A minibinder against a PilZ domain-containing protein

A tryptophan on a β-strand marked the binding site of the target, a PilZ domain-containing protein from unclassified Candidatus Omnitrophota. A 64-residue minibinder paired its own strand with that one and laid its second helix over the indole ring. All complexes were computed, and effects on binding were inferred from them without measurement.

Target: MGWSGFDQRSFPRVQAKCDIRILQSAGGIIRTKTENLGAGGVRVILEQELEKLSRVHLRVTLPGSSTSFHCDGRIVWTVRSTEPRLHQVAYDTGIEFLNLRPEDKDAILTFTENQTH

Starting binder: MKKKKKRELSFAVGGNTYTSPVTGKTALEILQMVRKLAKKDGTFQAAMDQMQDAFEEIIEEDEQ

A model of the two together, with the target as the first chain:
Amino acid sequence: MGWSGFDQRSFPRVQAKCDIRILQSAGGIIRTKTENLGAGGVRVILEQELEKLSRVHLRVTLPGSSTSFHCDGRIVWTVRSTEPRLHQVAYDTGIEFLNLRPEDKDAILTFTENQTH
Amino acid sequence: MKKKKKRELSFAVGGNTYTSPVTGKTALEILQMVRKLAKKDGTFQAAMDQMQDAFEEIIEEDEQ
């Protein structure tokens, strides 16, 4: 039942709680924290479902940094989780970075390497 | 009380949206199918890494 045979990740990632702002094309802004972060994208848990393949603008602030980076993102997947007893719905959401600058990619990679326990 | 969390994947590739329930028993097969579809489209490898993290959590939760 383990994952060991199917780990095909392309980039290291870390369960980092980074501040993120998601600006939707309709003008809505979502302010939350990432569940994890890698050079290819972010995972966030939201209270609303974002349309797949829609584009958003992302601003991410790495912890311990006074600066943020921004790039476009594309919604790739969601996992809708329903807890019927608690009437709670959550949307675990995967957002792919589009055209991430090499400087920002390097910053993410450095950050993820420094989060090793 | 005894009702368990229900999870449903929604994933888009090639202009089509796919939806499937996800449990600890089906997570691996679903991930394999999604990677196959994403590879045919040629674009979504990085987002798949994040999905794998979410599916590992589903498996761990269902095994408890």
């Amino acid at each position: 039942m383990g994952w060991s045979g199917f780990d095909q990740r392309s980039f290291p990632r870390v369960q980092a709680k980074c501040d993120i702002r998601i600006l939707q094309s309709a003008g809505g802004i979502i302010r939350t924290k990432t569940e994890n972060l890698g050079a290819g994208g972010v995972r966030v848990i939201l209270e609303q479902e974002l349309e797949k393949l829609s584009r958003v603008h992302l601003r991410v602030t790495l912890p311990g940094s006074s600066t943020s980076f921004h790039c476009d993102g594309r919604i790739v997947w969601t996992v809708r989780s329903t807890e019927p007893r608690l009437h709670q719905v959550a949307y675990d959401t995967g957002i792919e970075f589009l055209n991430l600058r090499p400087e920002d990619k390097d910053a993410i990679l450095t950050f993820t390497e420094n989060q090793t326990h | 009380m005894k009702k368990k969390k229900k999870r449903e994947l929604s994933f888009a590739v090639g202009g089509n949206t796919y939806t499937s329930p996800v449990t600890g028993k089906t997570a691996l097969e679903i991930l394999q199918m999604v990677r196959k579809l994403a590879k045919k489209d040629g674009t979504f490898q990085a987002a798949m890494d994040q999905m794998q993290d979410a599916f590992e959590e589903i498996i761990e939760e269902d095994e408890q």

Every mutation was in the binder. Each mutant was made from, and compared with, the best design so far, called the reference.

1. The mutant A12→K + L28→R + I59→Y altered a strand residue beside target K52 and L53, and helix residues resting against target W3 (L28 also met F6). Modeling suggested that the binder lost affinity. Its pose shifted, K12 lacked the former backbone hydrogen bond to target V76, and both helix positions left W3. Charge repulsion near target K52 and lost aromatic contact were both plausible causes.

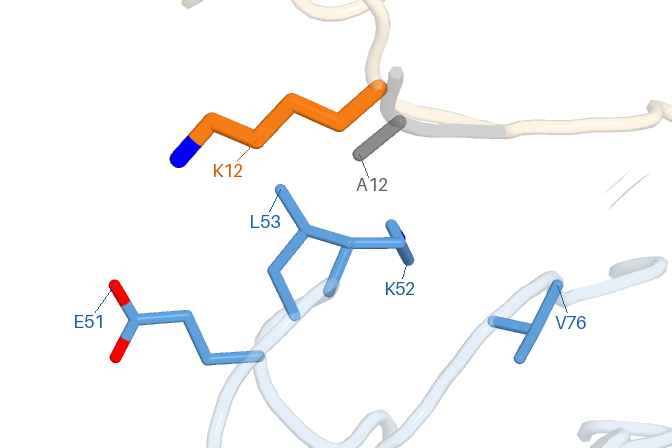
A12→K with target K52, L53 and V76 (old side chain gray, new orange, target blue). In every panel, a dashed line is a polar contact in that particular model; the text goes by what most predictions agree on, which may be fewer bonds.

2. In L9→Q + E56→P, the strand leucine had grazed target W77 to V79, while the helical glutamate had touched target W3 and formed salt bridges with R9 and R13. Per the model, the pair probably lowered affinity sharply. No reliable pose emerged. Proline may have disrupted the helix besides removing a useful charge, although L9→Q could also have contributed.

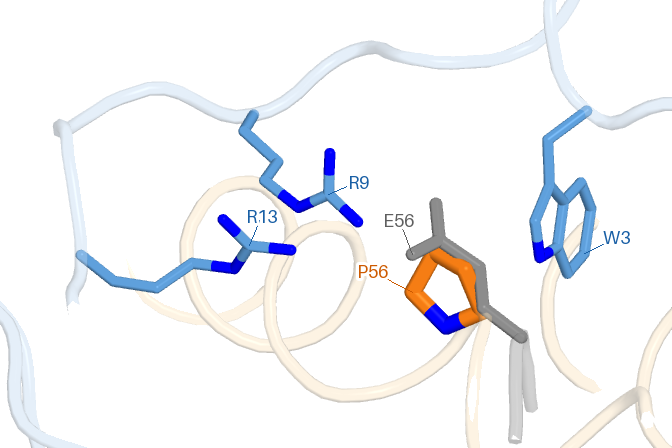
E56→P, laid onto the reference pose, with target W3, R9 and R13.

3. Q50→L replaced a second-helix glutamine that hydrogen-bonded to the backbone of target G41 and touched V42 and R43. The mutation was expected to improve binding, and the mutant became the reference. Leucine lay against those same target residues and also reached R13 and N36. Broader nonpolar packing apparently outweighed the lost hydrogen bond.

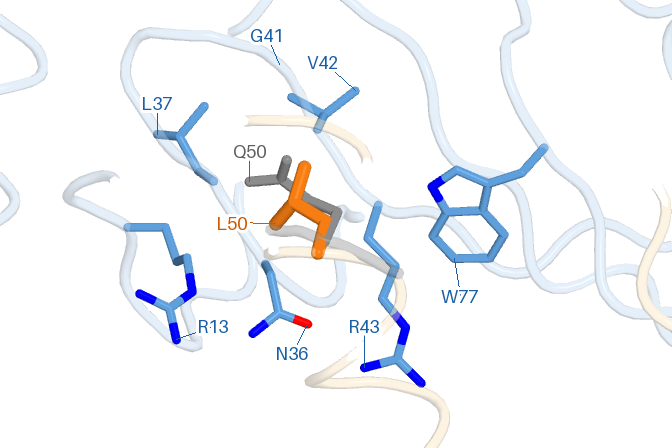
Q50→L among target R13, N36, G41, V42, R43 and W77.

4. K5→R + F44→Y changed a loop lysine beside target E83 and a second-helix phenylalanine against target V76 and E96. The modeled affinity fell. R5 formed a salt bridge with E83, but Y44 made no stable contact and binder L31 left target W3. These losses may have outweighed the ion pair.

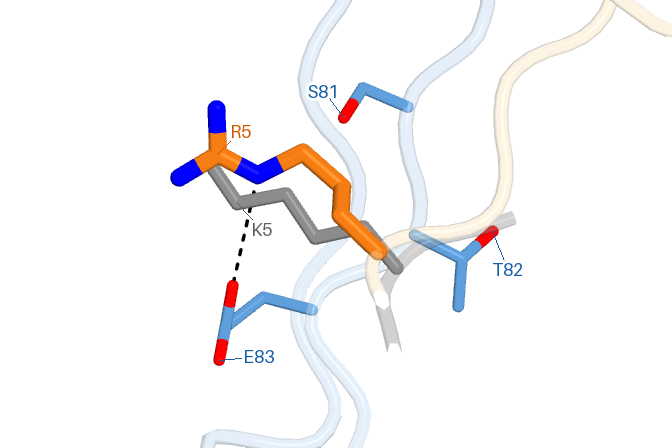
K5→R with target S81, T82 and E83.

5. K5→R + R7→Y + F44→Y repeated that pair and also replaced a strand arginine lying over target V79 and S81. Per the model, the combination probably boosted affinity, and all three mutations were carried forward. R5 again paired with target E83, Y7 covered V79 and S81, and Y44 now met V76 and E96. As the only difference from mutant 4, R7→Y accounted for the turnaround, perhaps because a ring covered the valine better than a flexible, charged chain.

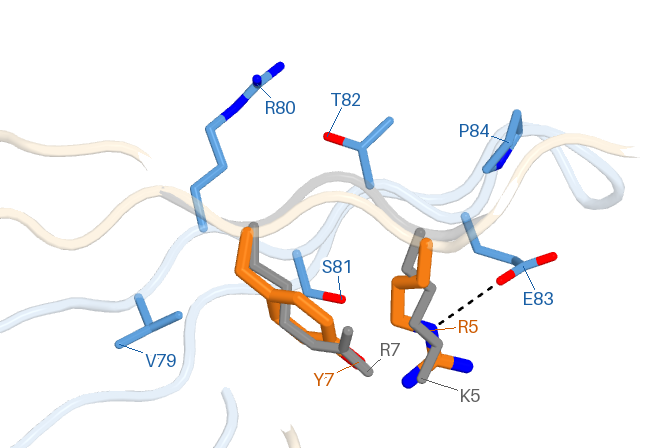
R7→Y and K5→R along target V79 to P84.

6. Q45→M altered a second-helix residue that only brushed target F11. It was expected to weaken binding. Methionine merely skimmed target E96, and binder Y44 lost its packing there. The nonpolar side chain seemed to find little to bury itself against.

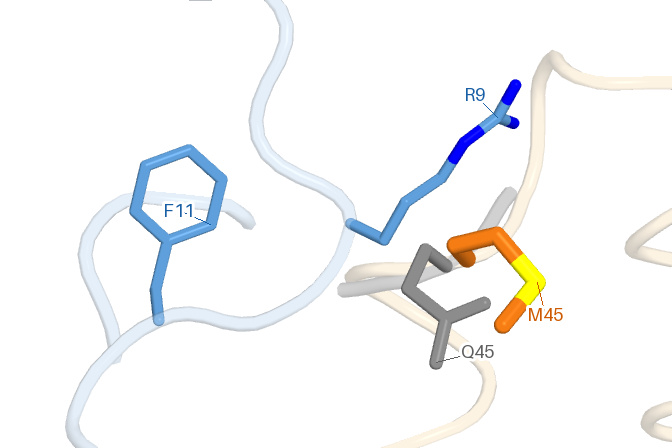
Q45→M near target R9 and F11.

7. Q52→E put a charge on a second-helix residue that had touched target F6 and hydrogen-bonded to D7. Modeling suggested a loss of affinity. E52 gained a salt bridge with target R13 but gave up both earlier contacts. Glutamate lacks the amide's hydrogen-bond donor and probably made a poor neighbor for the acidic D7.

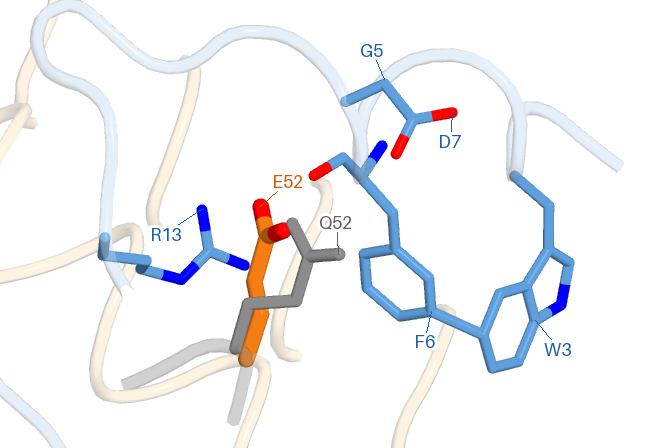
Q52→E with target W3, F6, D7 and R13.

8. K6→I + Q52→E combined that mutation with one at a strand residue whose backbone paired with target T82. Per the model, affinity probably dropped. I6 kept the pairing and reached target P84, while E52 touched F6 and bridged to R13. The bond to target D7 was again missing, and the added nonpolar contact apparently could not compensate.

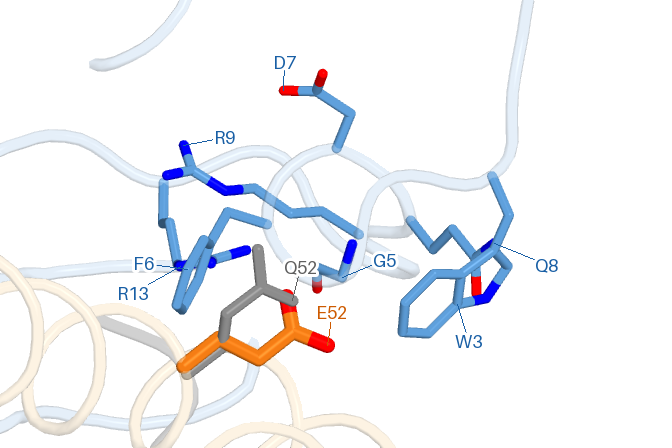
Q52→E with target W3, F6, D7, R9 and R13.

9. In Q32→R + A46→L, the first-helix glutamine had rested against target F6, and the second-helix alanine against target F11 and G40. The pair was expected to weaken binding. R32 left F6, L46 kept only G40, and binder D49 lost its hydrogen bond to the target F11 backbone. Leucine may have been too bulky here, though its effect was not isolated.

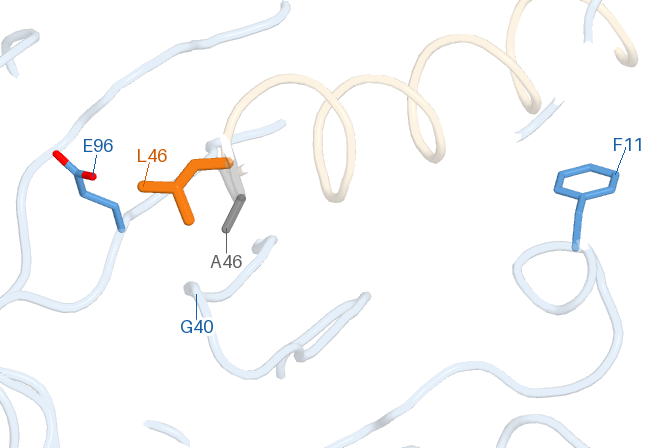
A46→L with target F11, G40 and E96.

10. A12→Q + R35→V changed the strand alanine beside target K52 and L53 and a first-helix arginine at the fringe of target F6 and R9. Modeling suggested that the binder lost affinity. Q12 preserved the alanine's contacts and V35 met target Q8, while binder D49 lost its packing against target R13. These modest changes did not clearly explain the result.

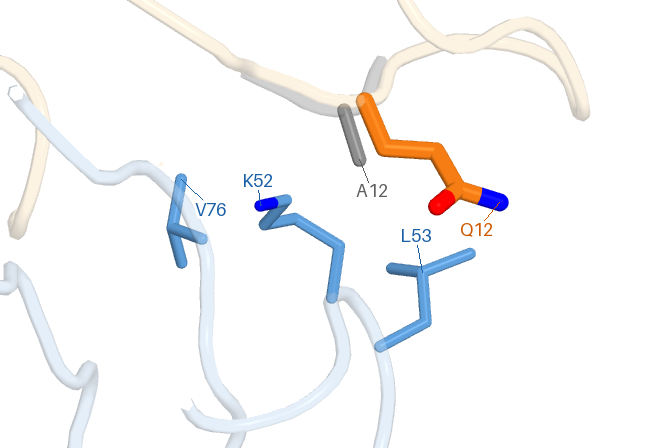
A12→Q with target K52, L53 and V76.

11. S10→L + A46→L replaced a strand serine hydrogen-bonded to target K52, along with the alanine against target F11 and G40. Per the model, the pair probably lowered affinity greatly. L10 reached target E49, T78, R80 and Y91 but could not bond to K52, and binder A12 slipped off K52 and L53. L46 again lost target F11. Added bulk likely unsettled both close-fitting positions.

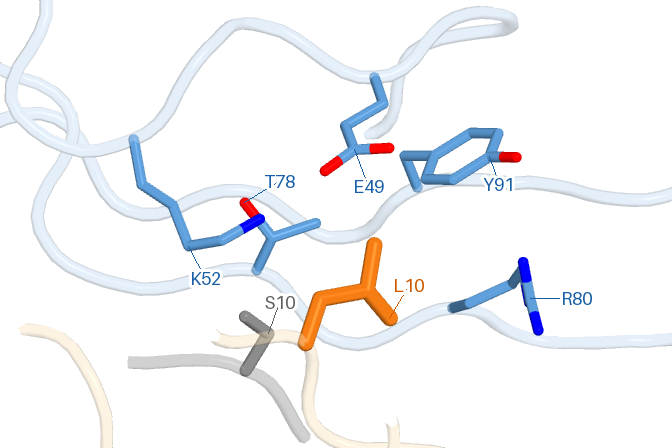
S10→L with target E49, K52, T78, R80 and Y91.

12. K3→N + E60→K altered a loop lysine marginally near target R85 and a second-helix glutamate with no lasting target contact. The pair was expected to improve binding and entered the reference. N3 settled against R85, K60 remained unengaged, and binder T43 gained a hydrogen bond to target E96, although binder Y44 and D53 lost some packing. Relief of repulsion near R85 was a plausible cause, but neither mutation was tested alone.

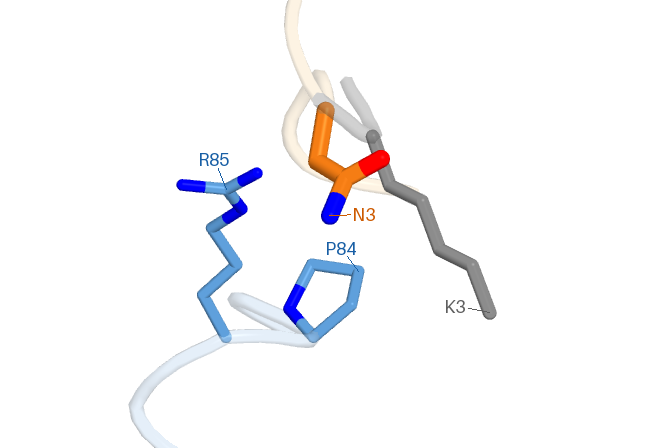
K3→N beside target P84 and R85.

13. K4→R + T43→S + F55→M changed a loop residue grazing target T82 and P84, the threonine bonded to target E96, and a second-helix ring against target W3. The modeled affinity declined. R4 stayed peripheral, S43 and M55 held no stable contacts, and the first helix lost its hold on target W3 and F6. Weaker packing around these aromatics may have been responsible, as may the lost bond to E96.

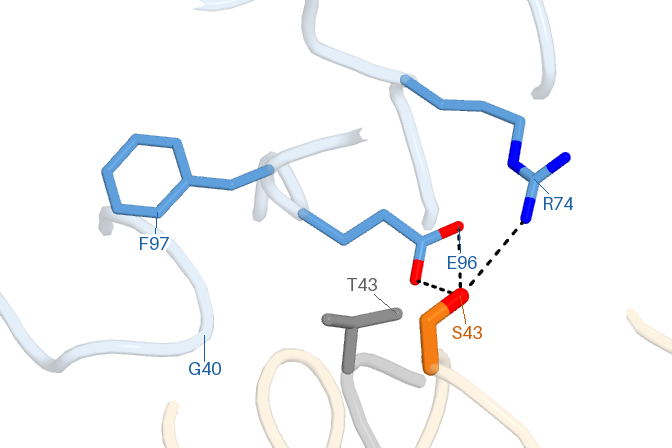
T43→S with target G40, R74, E96 and F97.

14. In K4→R + T23→N + Q52→E, K4 had been peripheral and the loop residue T23 unengaged, while Q52 now touched target W3 and R9 and bonded to D7. Per the model, affinity probably fell steeply. R4 and N23 added no firm contacts. E52 bridged to target R9 and R13 but lost D7 again, and binder L28 and Q32 left target F6. Glutamate was a likely contributor, although alone it had cost less.

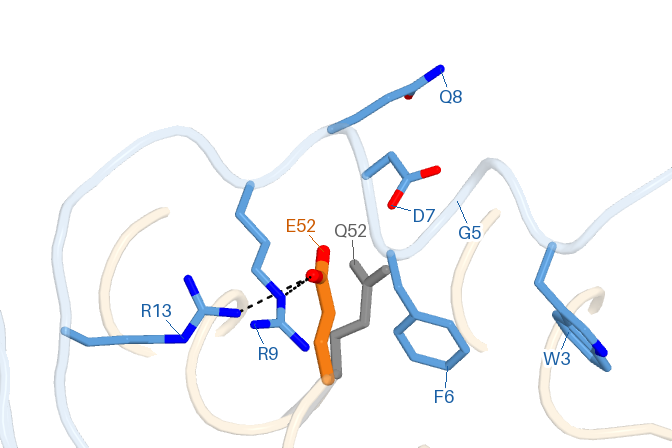
Q52→E with target W3, F6, D7, R9 and R13.

15. Q45→M was revisited in the newer reference, where the glutamine lay against target F11. It was expected to leave binding about as it was, and was not kept. M45 met target V76 and E96, and binder A46 and A47 gained backbone hydrogen bonds to E96, but the first helix lost contacts with target W3 and F6. Gains and losses seemingly canceled here, unlike in mutant 6.

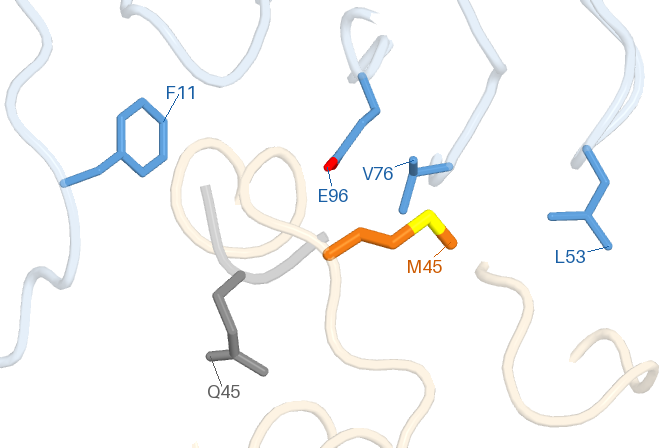
Q45→M with target F11, L53, V76 and E96.

16. N3→D + E8→Y + L9→F altered the loop residue against target R85, a strand glutamate salt-bridged to target R80, and the leucine skirting target W77 to V79. Modeling suggested a large loss of affinity. D3 still touched R85 and F9 remained marginal. Y8 kept its backbone pairing but not the salt bridge, and binder A12 lost its backbone bond to target V76. A loosened strand was a likely explanation.

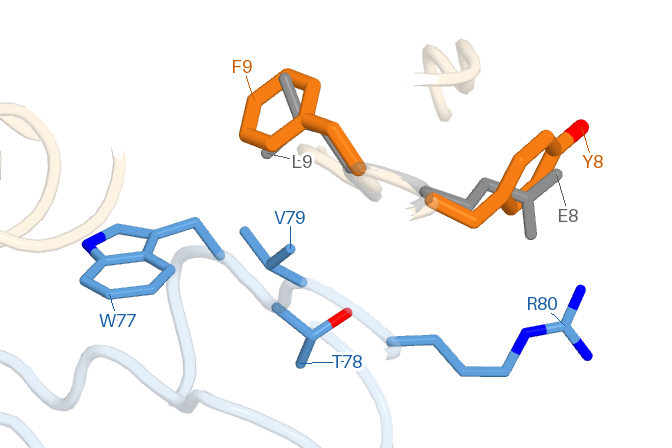
E8→Y and L9→F along target W77 to R80.

The best design was mutant 12, carrying K3→N + K5→R + R7→Y + F44→Y + Q50→L + E60→K. Its interface was modeled with confidence, and its predicted binding was far better than that of the starting binder.

Final binder: MKNKRKYELSFAVGGNTYTSPVTGKTALEILQMVRKLAKKDGTYQAAMDLMQDAFEEIIKEDEQ

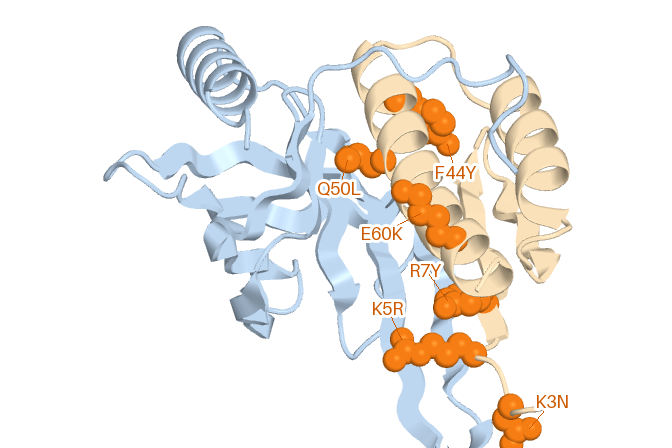
The final complex, with the target pale blue, the binder pale orange and the mutated side chains as orange spheres.

The predictions favored a binder strand paired with the backbone of target V76, T78, R80 and T82. Along it, they favored tyrosine at binder position 7 over target V79, glutamate at 8 opposite target R80, and small residues at 10 and 12 beside target K52. On the second helix, they favored leucine at 50 against target G41 to R43 and a neutral amide at 52 near target D7. The best design also kept a small A46, covered target W77 with M51 and A54, and presented D53, E56 and E57 to target R9, R13 and R43. Its L28, L31, F55 and I59 surrounded target W3.

The predictions disfavored glutamate at binder position 52, despite its salt bridges. They also went against bulk at 10, 12 or 46, proline at 56, and loss of packing around target W3 and F6, although these lessons came from combined mutations and were less certain.